Minibinder designs against a Bacteroidota antibiotic biosynthesis monooxygenase

Target sequence: MFKYFIIIYLMVVLPFTINAEENVGQDMIRNDSINMEQVIRIADIEVYPEYLSDFLKAAKEIAATSIREEAGVVCLFPCQEKGDSTRFRIVEIYASQAAYQHHIQTSHFLLYKQKTLKMVRTLKLNDVTPLNVEDMTILFKRVKGIK

Starting binder, 72 residues: SEEEVLRLMLELAKFFAEKVKKNPKYLGFDIVPFEDPKGNPKIRVGLIQKSGSSTEEIFYEYTLEEAKKALQ

This is the structural model for those sequences.
């Protein structure tokens, strides 16, 4: 018998900063606004051990679906720590803040969140500055033998 | 019962929605029902907050009785 089969979509992660573009009108961002205002983050996720297999499956599914379906998702590169299998680092690159906001409102993201909320012990998204912007086009070279 | 879980989830959602509304450091929240390994119903809330250059999710987990107590 399936308990809790009715999924309640009361989970909405909305930034209460209603409009970043309106804040730009307050001169918070210079007139030379960078169109490549990419959002670059390293997600730090710790998962309860009993959910590792399920989380791995869900993480692969969300990454593949997001890359395939969302032009604004530039990179979702999940890695599991060798020294601690419960720890995951994900390099996340979104084309813009708007692309990120769209991503977190997609049905595939909301289903991922519903599935994994019980599995996650800790979650932190660290905004980062890329050091080698000039080299980004060559950082992901095709590696022979990777299919 | 499923009706009781749903009712408590809606009341918790209202409580956390007001919390988010009152303090701009809170960006939103997530809420789901689940069962512990013994099959007992529980509710998990992830409260999302800004922390400097980071975003964190703070987790609250309730048995049904704990949810009732928190909502008094």
């Amino acid at each position: 018998m399936f308990k809790y089969f009715i999924i309640i979509y009361l989970m909405v992660v909305l930034p209460f900063t209603i409009n970043a573009e309106e804040n730009v009108g307050q001169d918070m961002i210079r007139n030379d606004s960078i169109n490549m205002e990419q959002v670059i983050r390293i997600a730090d996720i710790e998962v309860y051990p009993e959910y590792l297999s399920d989380f791995l499956k869900a993480a692969k599914e969300i990454a593949a679906t997001s890359i395939r379906e969302e032009a604004g998702v530039v990179c979702l590169f999940p890695c599991q720590e060798k020294g601690d299998s419960t720890r995951f680092r994900i390099v996340e690159i979104y084309a813009s803040q708007a692309a990120y906001q769209h991503h977190i409102q997609t049905s595939h993201f909301l289903l991922y969140k519903q599935k994994t909320l019980k599995m996650v012990r800790t979650l932190k998204l660290n905004d980062v500055t890329p050091l080698n912007v000039e080299d980004m086009t060559i950082l992901f070279k095709r590696v022979k033998g990777i299919k | 019962s499923e009706e009781e879980v749903l009712r408590l989830m809606l009341e918790l959602a209202k409580f956390f929605a007001e919390k988010v509304k009152k303090n701009p450091k809170y960006l939103g929240f997530d809420i789901v029902p689940f069962e512990d390994p013994k099959g007992n119903p529980k509710i998990r809330v992830g409260l999302i907050q800004k922390s400097g250059s980071s975003t964190e999710e703070i987790f609250y987990e309730y048995t049904l009785e704990e949810a009732k107590k928190a909502l008094q």

All structures and binding effects described here are computed predictions, not measurements.

1. The predicted effect of Pro33Glu + Phe59Glu on binding is severely detrimental. In the starting design, Pro33 makes no lasting target contact, while Phe59, on the binder's third strand, rests against target Leu117, Val120, Arg121, Thr122 and Leu123. The variant has no reliable modelled pose. A carboxylate on this largely nonpolar patch is a plausible cause, though Pro33Glu may contribute. The starting design remains the current lead.

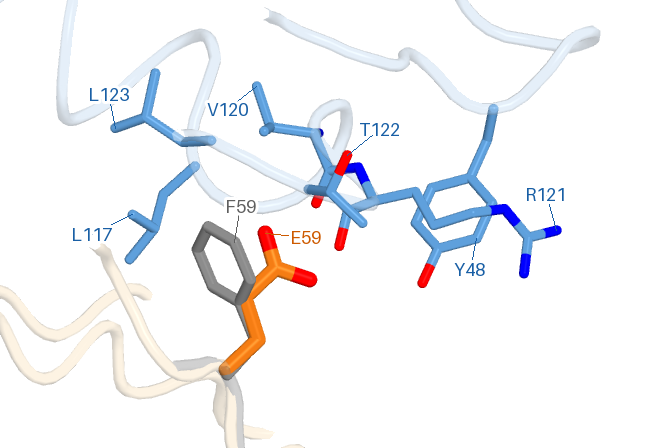
Phe59Glu laid onto the starting pose near target Leu117, Val120 and Leu123, with the old side chain gray, the new one orange and target residues blue. In every panel, a dashed line is a polar contact in that particular model; the text follows the consensus of the predictions, so the two can differ.

2. Val5Ile + Asp30Ile leaves the binder's predicted hold on the target tighter than the current lead's. On the first strand, Ile30 gives up Asp30's salt bridge to target Lys113 but still touches Lys113 and Leu117, and adds Ile7 and Tyr9. Binder Met9 reaches target Ile6, Ala13 reaches Ile8, and Ile31 forms a backbone hydrogen bond with Ile8. Position 5 makes no steady contact. Nonpolar packing may outweigh the lost charge pair, although neither edit is isolated. Both carry forward.

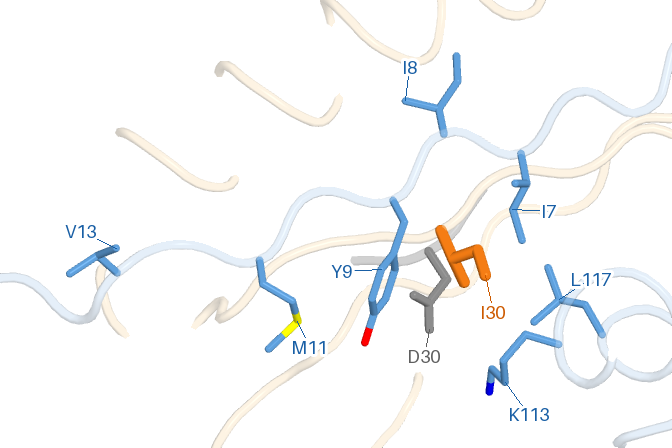
Asp30Ile beside target Ile7, Tyr9, Lys113 and Leu117.

3. Phe15Met + Ile30Ala + Ser51Lys yields a binder predicted to grip about as firmly as the current lead. Positions 15 and 51 have no steady target contact before or after. The smaller Ala30 keeps target Lys113 and Leu117 but loses Ile7 and Tyr9. Binder Ala13 and Ile31 release target Ile8, and Val32 releases Ile7. The contacts do not explain why these losses cost so little. Design 2 stays the lead.

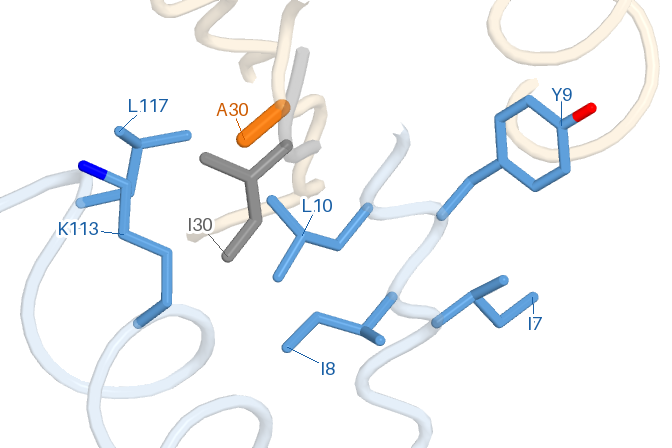
Ile30Ala with target Ile7, Tyr9, Lys113 and Leu117.

4. Relative to the current lead, Phe16Tyr + Leu27Ile makes a better predicted binder. Position 27, on the first strand, keeps its backbone hydrogen bond to target Val12 and now also packs against Met11. Isoleucine's β-branched side chain suits a strand and may help seat this one. Position 16 stays clear of the target, but an indirect contribution is possible. Both edits join the lead.

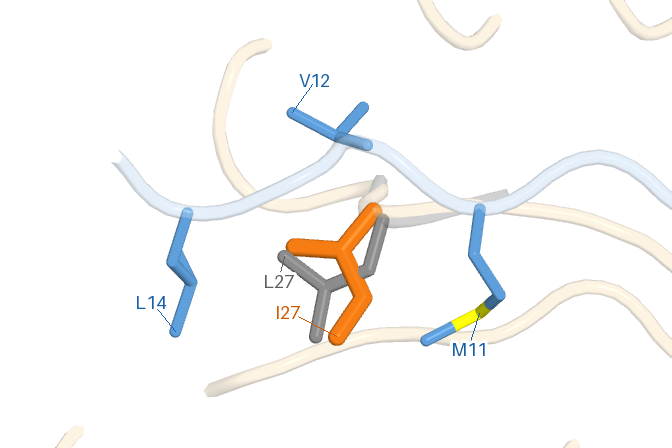
Leu27Ile next to target Met11, Val12 and Leu14.

5. As a variant of the current lead, Ile30Ala + Thr55Ile is a weaker predicted binder. Ile55 preserves threonine's backbone bond and packing with target Leu125. Ala30 retains target Tyr9 and Leu117 but drops Ile7 and Lys113. The backbone bond from binder Ile31 to target Ile8 disappears, as does the salt bridge from binder Lys50 to target Asp127, while binder Glu56 gains one with Lys124. The losses may outweigh that gain. Neither edit is kept.

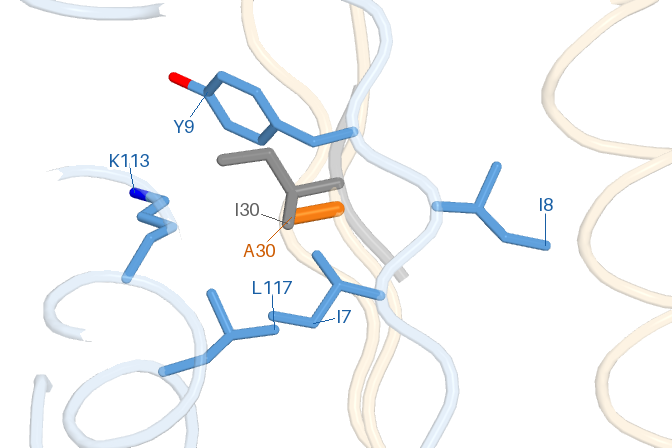
Ile30Ala among target Ile7, Tyr9, Lys113 and Leu117.

6. Checked in silico, Ile27Leu + Ile30Ala looks like a downgrade. Leu27 stops packing against target Met11, and its backbone bond moves from Val12 to Met11. Ala30 loses target Ile7 and Tyr9, binder Met9 and Ile31 lose Ile8, and Val32 loses Ile7. Design 3 absorbs similar losses with Leu27 already present, but faces an earlier lead, so surrendering the gain of design 4 may be part of the cost. The lead is unchanged.

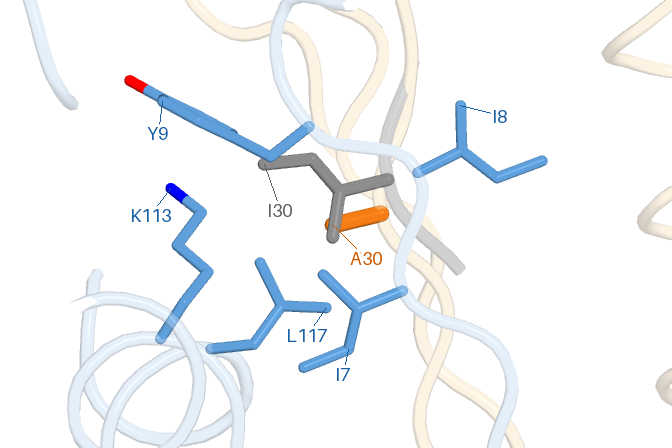
Ile30Ala near target Ile7, Ile8, Tyr9 and Leu117.

7. The computed effect of Met9Tyr + Val32Asn + Phe59Leu is strongly unfavorable. In the lead, Met9 on the first helix touches target Ile6 and Ile8, Val32 touches Ile7, Gln114 and Leu117, and Phe59 covers Leu117 and Val120 through Thr122. No dependable pose emerges for the variant. A bulky ring at 9 or a polar amide at 32 could disrupt nonpolar packing, but the three edits cannot be separated here. All are dropped.

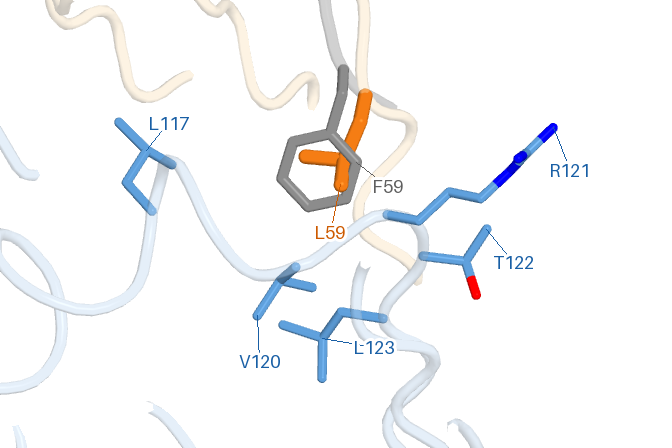
Phe59Leu with target Leu117, Val120, Arg121 and Thr122.

8. Arg44Lys + Thr55Asp leaves the predicted hold far looser than the current lead's. Arg44, on the second strand, hydrogen-bonds to the backbone of target Leu117 and Val120, while Thr55 pairs with Leu125. The variant cannot be placed with confidence. Lysine keeps the charge but lacks arginine's broad hydrogen-bonding group, and aspartate is poorly suited to a strand beside leucine. Either could be responsible, and neither is retained.

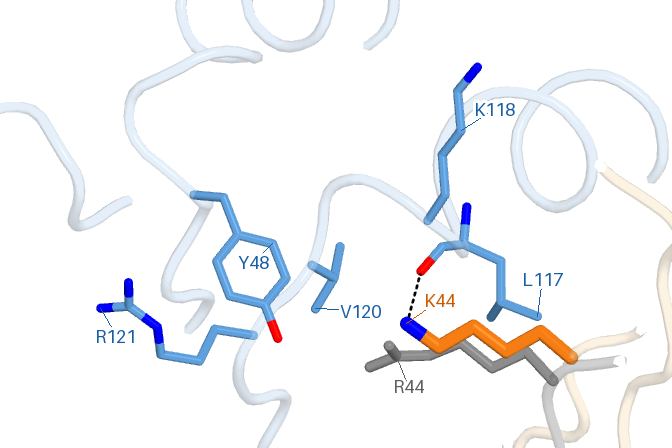
Arg44Lys near target Leu117, Lys118 and Val120.

9. Glu56Leu + Glu57Gln yields a binder expected to grip much less firmly than the current lead. On the third strand, Glu56 lies against target Lys124, and Glu57 forms a salt bridge with Lys113 while packing and pairing backbones with Leu123. Modelling finds no convincing pose after the edits. Removing negative charge opposite these lysines is a likely cause. The lead stands.

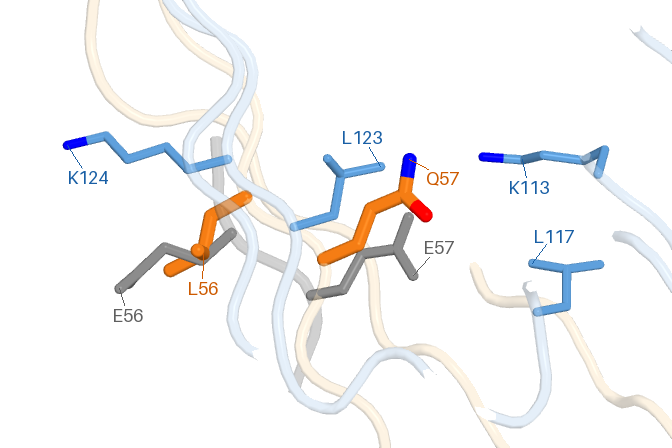
Glu56Leu + Glu57Gln facing target Lys113, Leu123 and Lys124.

10. Relative to the current lead, Lys50Tyr + Glu57Val makes a much poorer predicted binder. Lys50, on the second strand, forms a salt bridge with target Asp127, despite sitting near the like-charged target Arg41. Neutral replacements can sustain neither this bridge nor Glu57's to Lys113, which may explain why the pose becomes uncertain. Both edits are discarded.

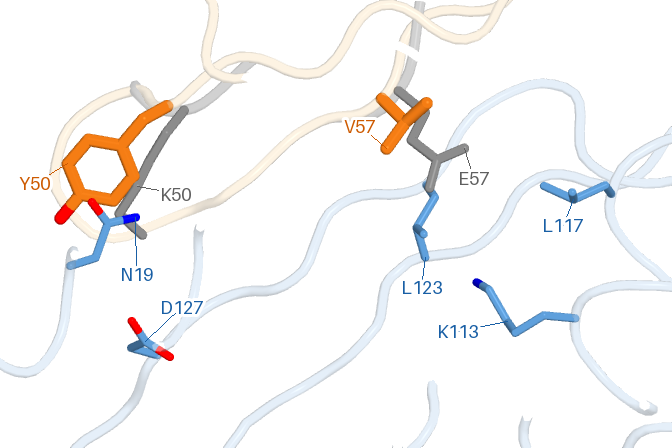
Lys50Tyr + Glu57Val with target Lys113, Leu123 and Asp127.

11. As a variant of the current lead, Phe29Trp + Thr55Trp is predicted to bind far more weakly. The tryptophans keep the backbone bonds and packing at target Leu10 and Leu125, respectively. Trp29 adds target Ile8, and binder Arg44 adds Lys118. However, binder Ala13 loses target Ile8, Ile27 loses Met11, and Pro33 loses Ile6. The larger rings may crowd their neighbors, though the contacts hardly explain so large a decline. Neither edit carries forward.

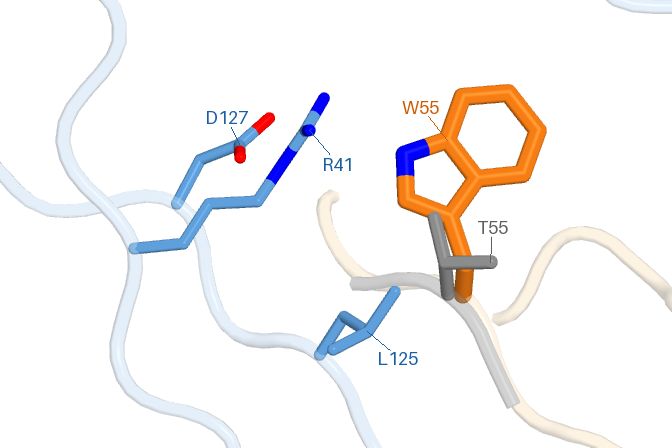
Thr55Trp near target Arg41, Leu125 and Asp127.

12. Checked computationally, Met9Phe + Phe34Leu + Ile48Val looks like a major downgrade. In the lead, Met9 meets target Ile6 and Ile8, Phe34 rests on Lys118, and Ile48 touches Met11. The variant has no trustworthy pose. As in design 7, a ring replaces the flexible methionine, hinting at a shape constraint, but the smaller residues at 34 and 48 confound that reading. The lead is retained.

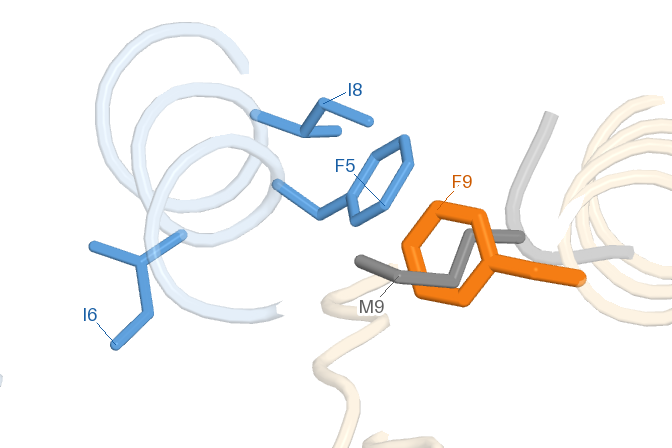
Met9Phe beside target Phe5, Ile6 and Ile8.

13. The predicted effect of Glu2Gln + Glu56Lys is highly detrimental. Glu2, on the first helix, has no steady contact, and Gln2 only grazes target Tyr4 and Phe5. Lys56 still lies against target Lys124, now bringing like charges together. The pose shifts, separating binder Met9 from target Ile6, Ile27 from Met11, and Pro33 from Ile6. Repulsion is a plausible contributor. Design 4 remains the lead.

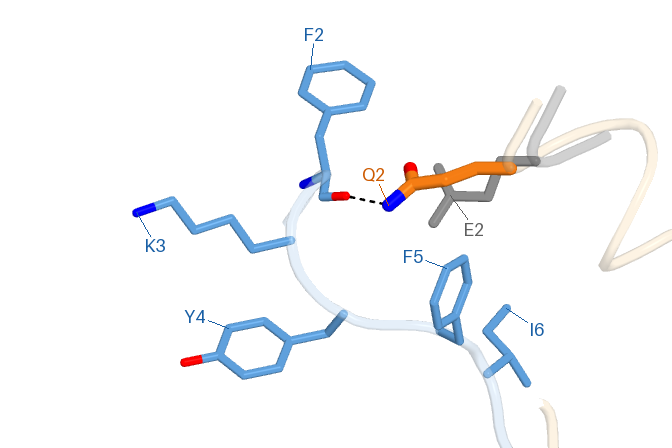
Glu2Gln near target Phe2, Tyr4 and Phe5.

14. Ile30Ala + Ile48Ala + Leu64Pro leaves the modelled hold tighter than the current lead's. Ala30 loses target Ile7 but keeps Tyr9, Lys113 and Leu117, and Ala48 still touches Met11. Position 64, in the second helix, contacts the target in neither form. Binder Met9 loses target Ile6, and Thr55 loses its packing on Leu125. These contacts do not explain the gain. Unlike in earlier Ala30 designs, binder Ile31 keeps its backbone bond to target Ile8, so the surrounding residues may govern how well alanine fits. All three edits carry forward.

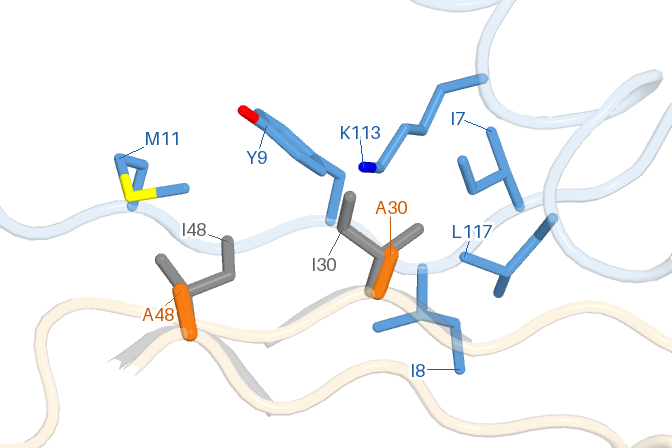
Ile30Ala + Ile48Ala with target Tyr9, Met11, Lys113 and Leu117.

15. Glu2Gln + Ser53Ala yields a binder predicted to grip less firmly than the current lead. Position 2 now packs against target Phe2 as either residue, and loop position 53 keeps its backbone bond to Asp127. Binder Met9 trades target Ile8 for Ile6, while Phe29 picks up Ile8. These small rearrangements offer no clear explanation. Design 14 stays the lead.

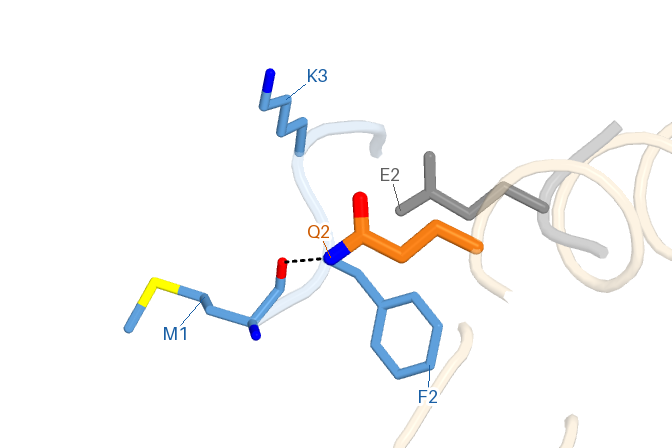
Glu2Gln beside target Met1, Phe2 and Lys3.

16. Relative to the current lead, Pro24Ser + Phe59Leu makes a roughly equivalent predicted binder. Loop position 24 has no steady contact either way. Leu59 keeps target Val120 and Arg121 but loses Leu117 and Thr122. Binder Ala30 also loses Leu117, while Ile27 gains target Leu14. A smaller hydrophobe thus seems adequate at 59, suggesting that Phe59Leu alone does not account for design 7. Neither edit is adopted.

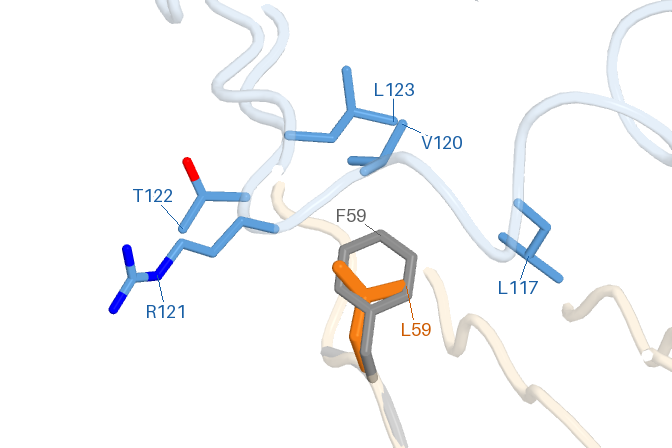
Phe59Leu against target Leu117, Val120, Arg121 and Thr122.

Design 14 is the best overall, with a confidently modelled interface and far better predicted binding than the start. Its net edits are Val5Ile + Phe16Tyr + Leu27Ile + Asp30Ala + Ile48Ala + Leu64Pro.

Final sequence: SEEEILRLMLELAKFYAEKVKKNPKYIGFAIVPFEDPKGNPKIRVGLAQKSGSSTEEIFYEYTPEEAKKALQ

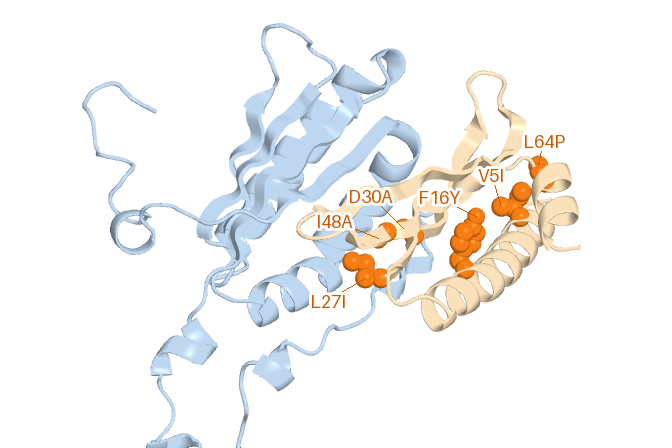
The final complex, with the target pale blue, the binder pale orange and side chains that differ from the start as orange spheres.

The predictions favor a binder that pairs backbones with two stretches of this target, although no edit is tested alone. On the first strand, binder Ile27, Phe29 and Ile31 bond to target Val12, Leu10 and Ile8. Nonpolar side chains suit this region: isoleucine at 27, phenylalanine at 29, valine at 32, and methionine at 9 on the adjoining helix. Position 30 accepts isoleucine or, depending on context, alanine, and position 48 can be as small as alanine.

Along the second stretch, binder Ser53, Thr55 and Glu57 bond to target Asp127, Leu125 and Leu123. Here the models favor keeping threonine at 55, glutamates at 56 and 57 opposite target Lys124 and Lys113, and phenylalanine or leucine at 59. They also favor retaining Arg44 for the target backbone at Leu117 and Val120, Phe34 against Lys118, and Lys50 near Asp127. Changes to avoid, judging from the combinations with the poorest predicted binding, include rings at 9, tryptophan at 29 or 55, polar or acidic residues at 32 and 59, aspartate at 55, and loss or reversal of the negative charge at 56 and 57.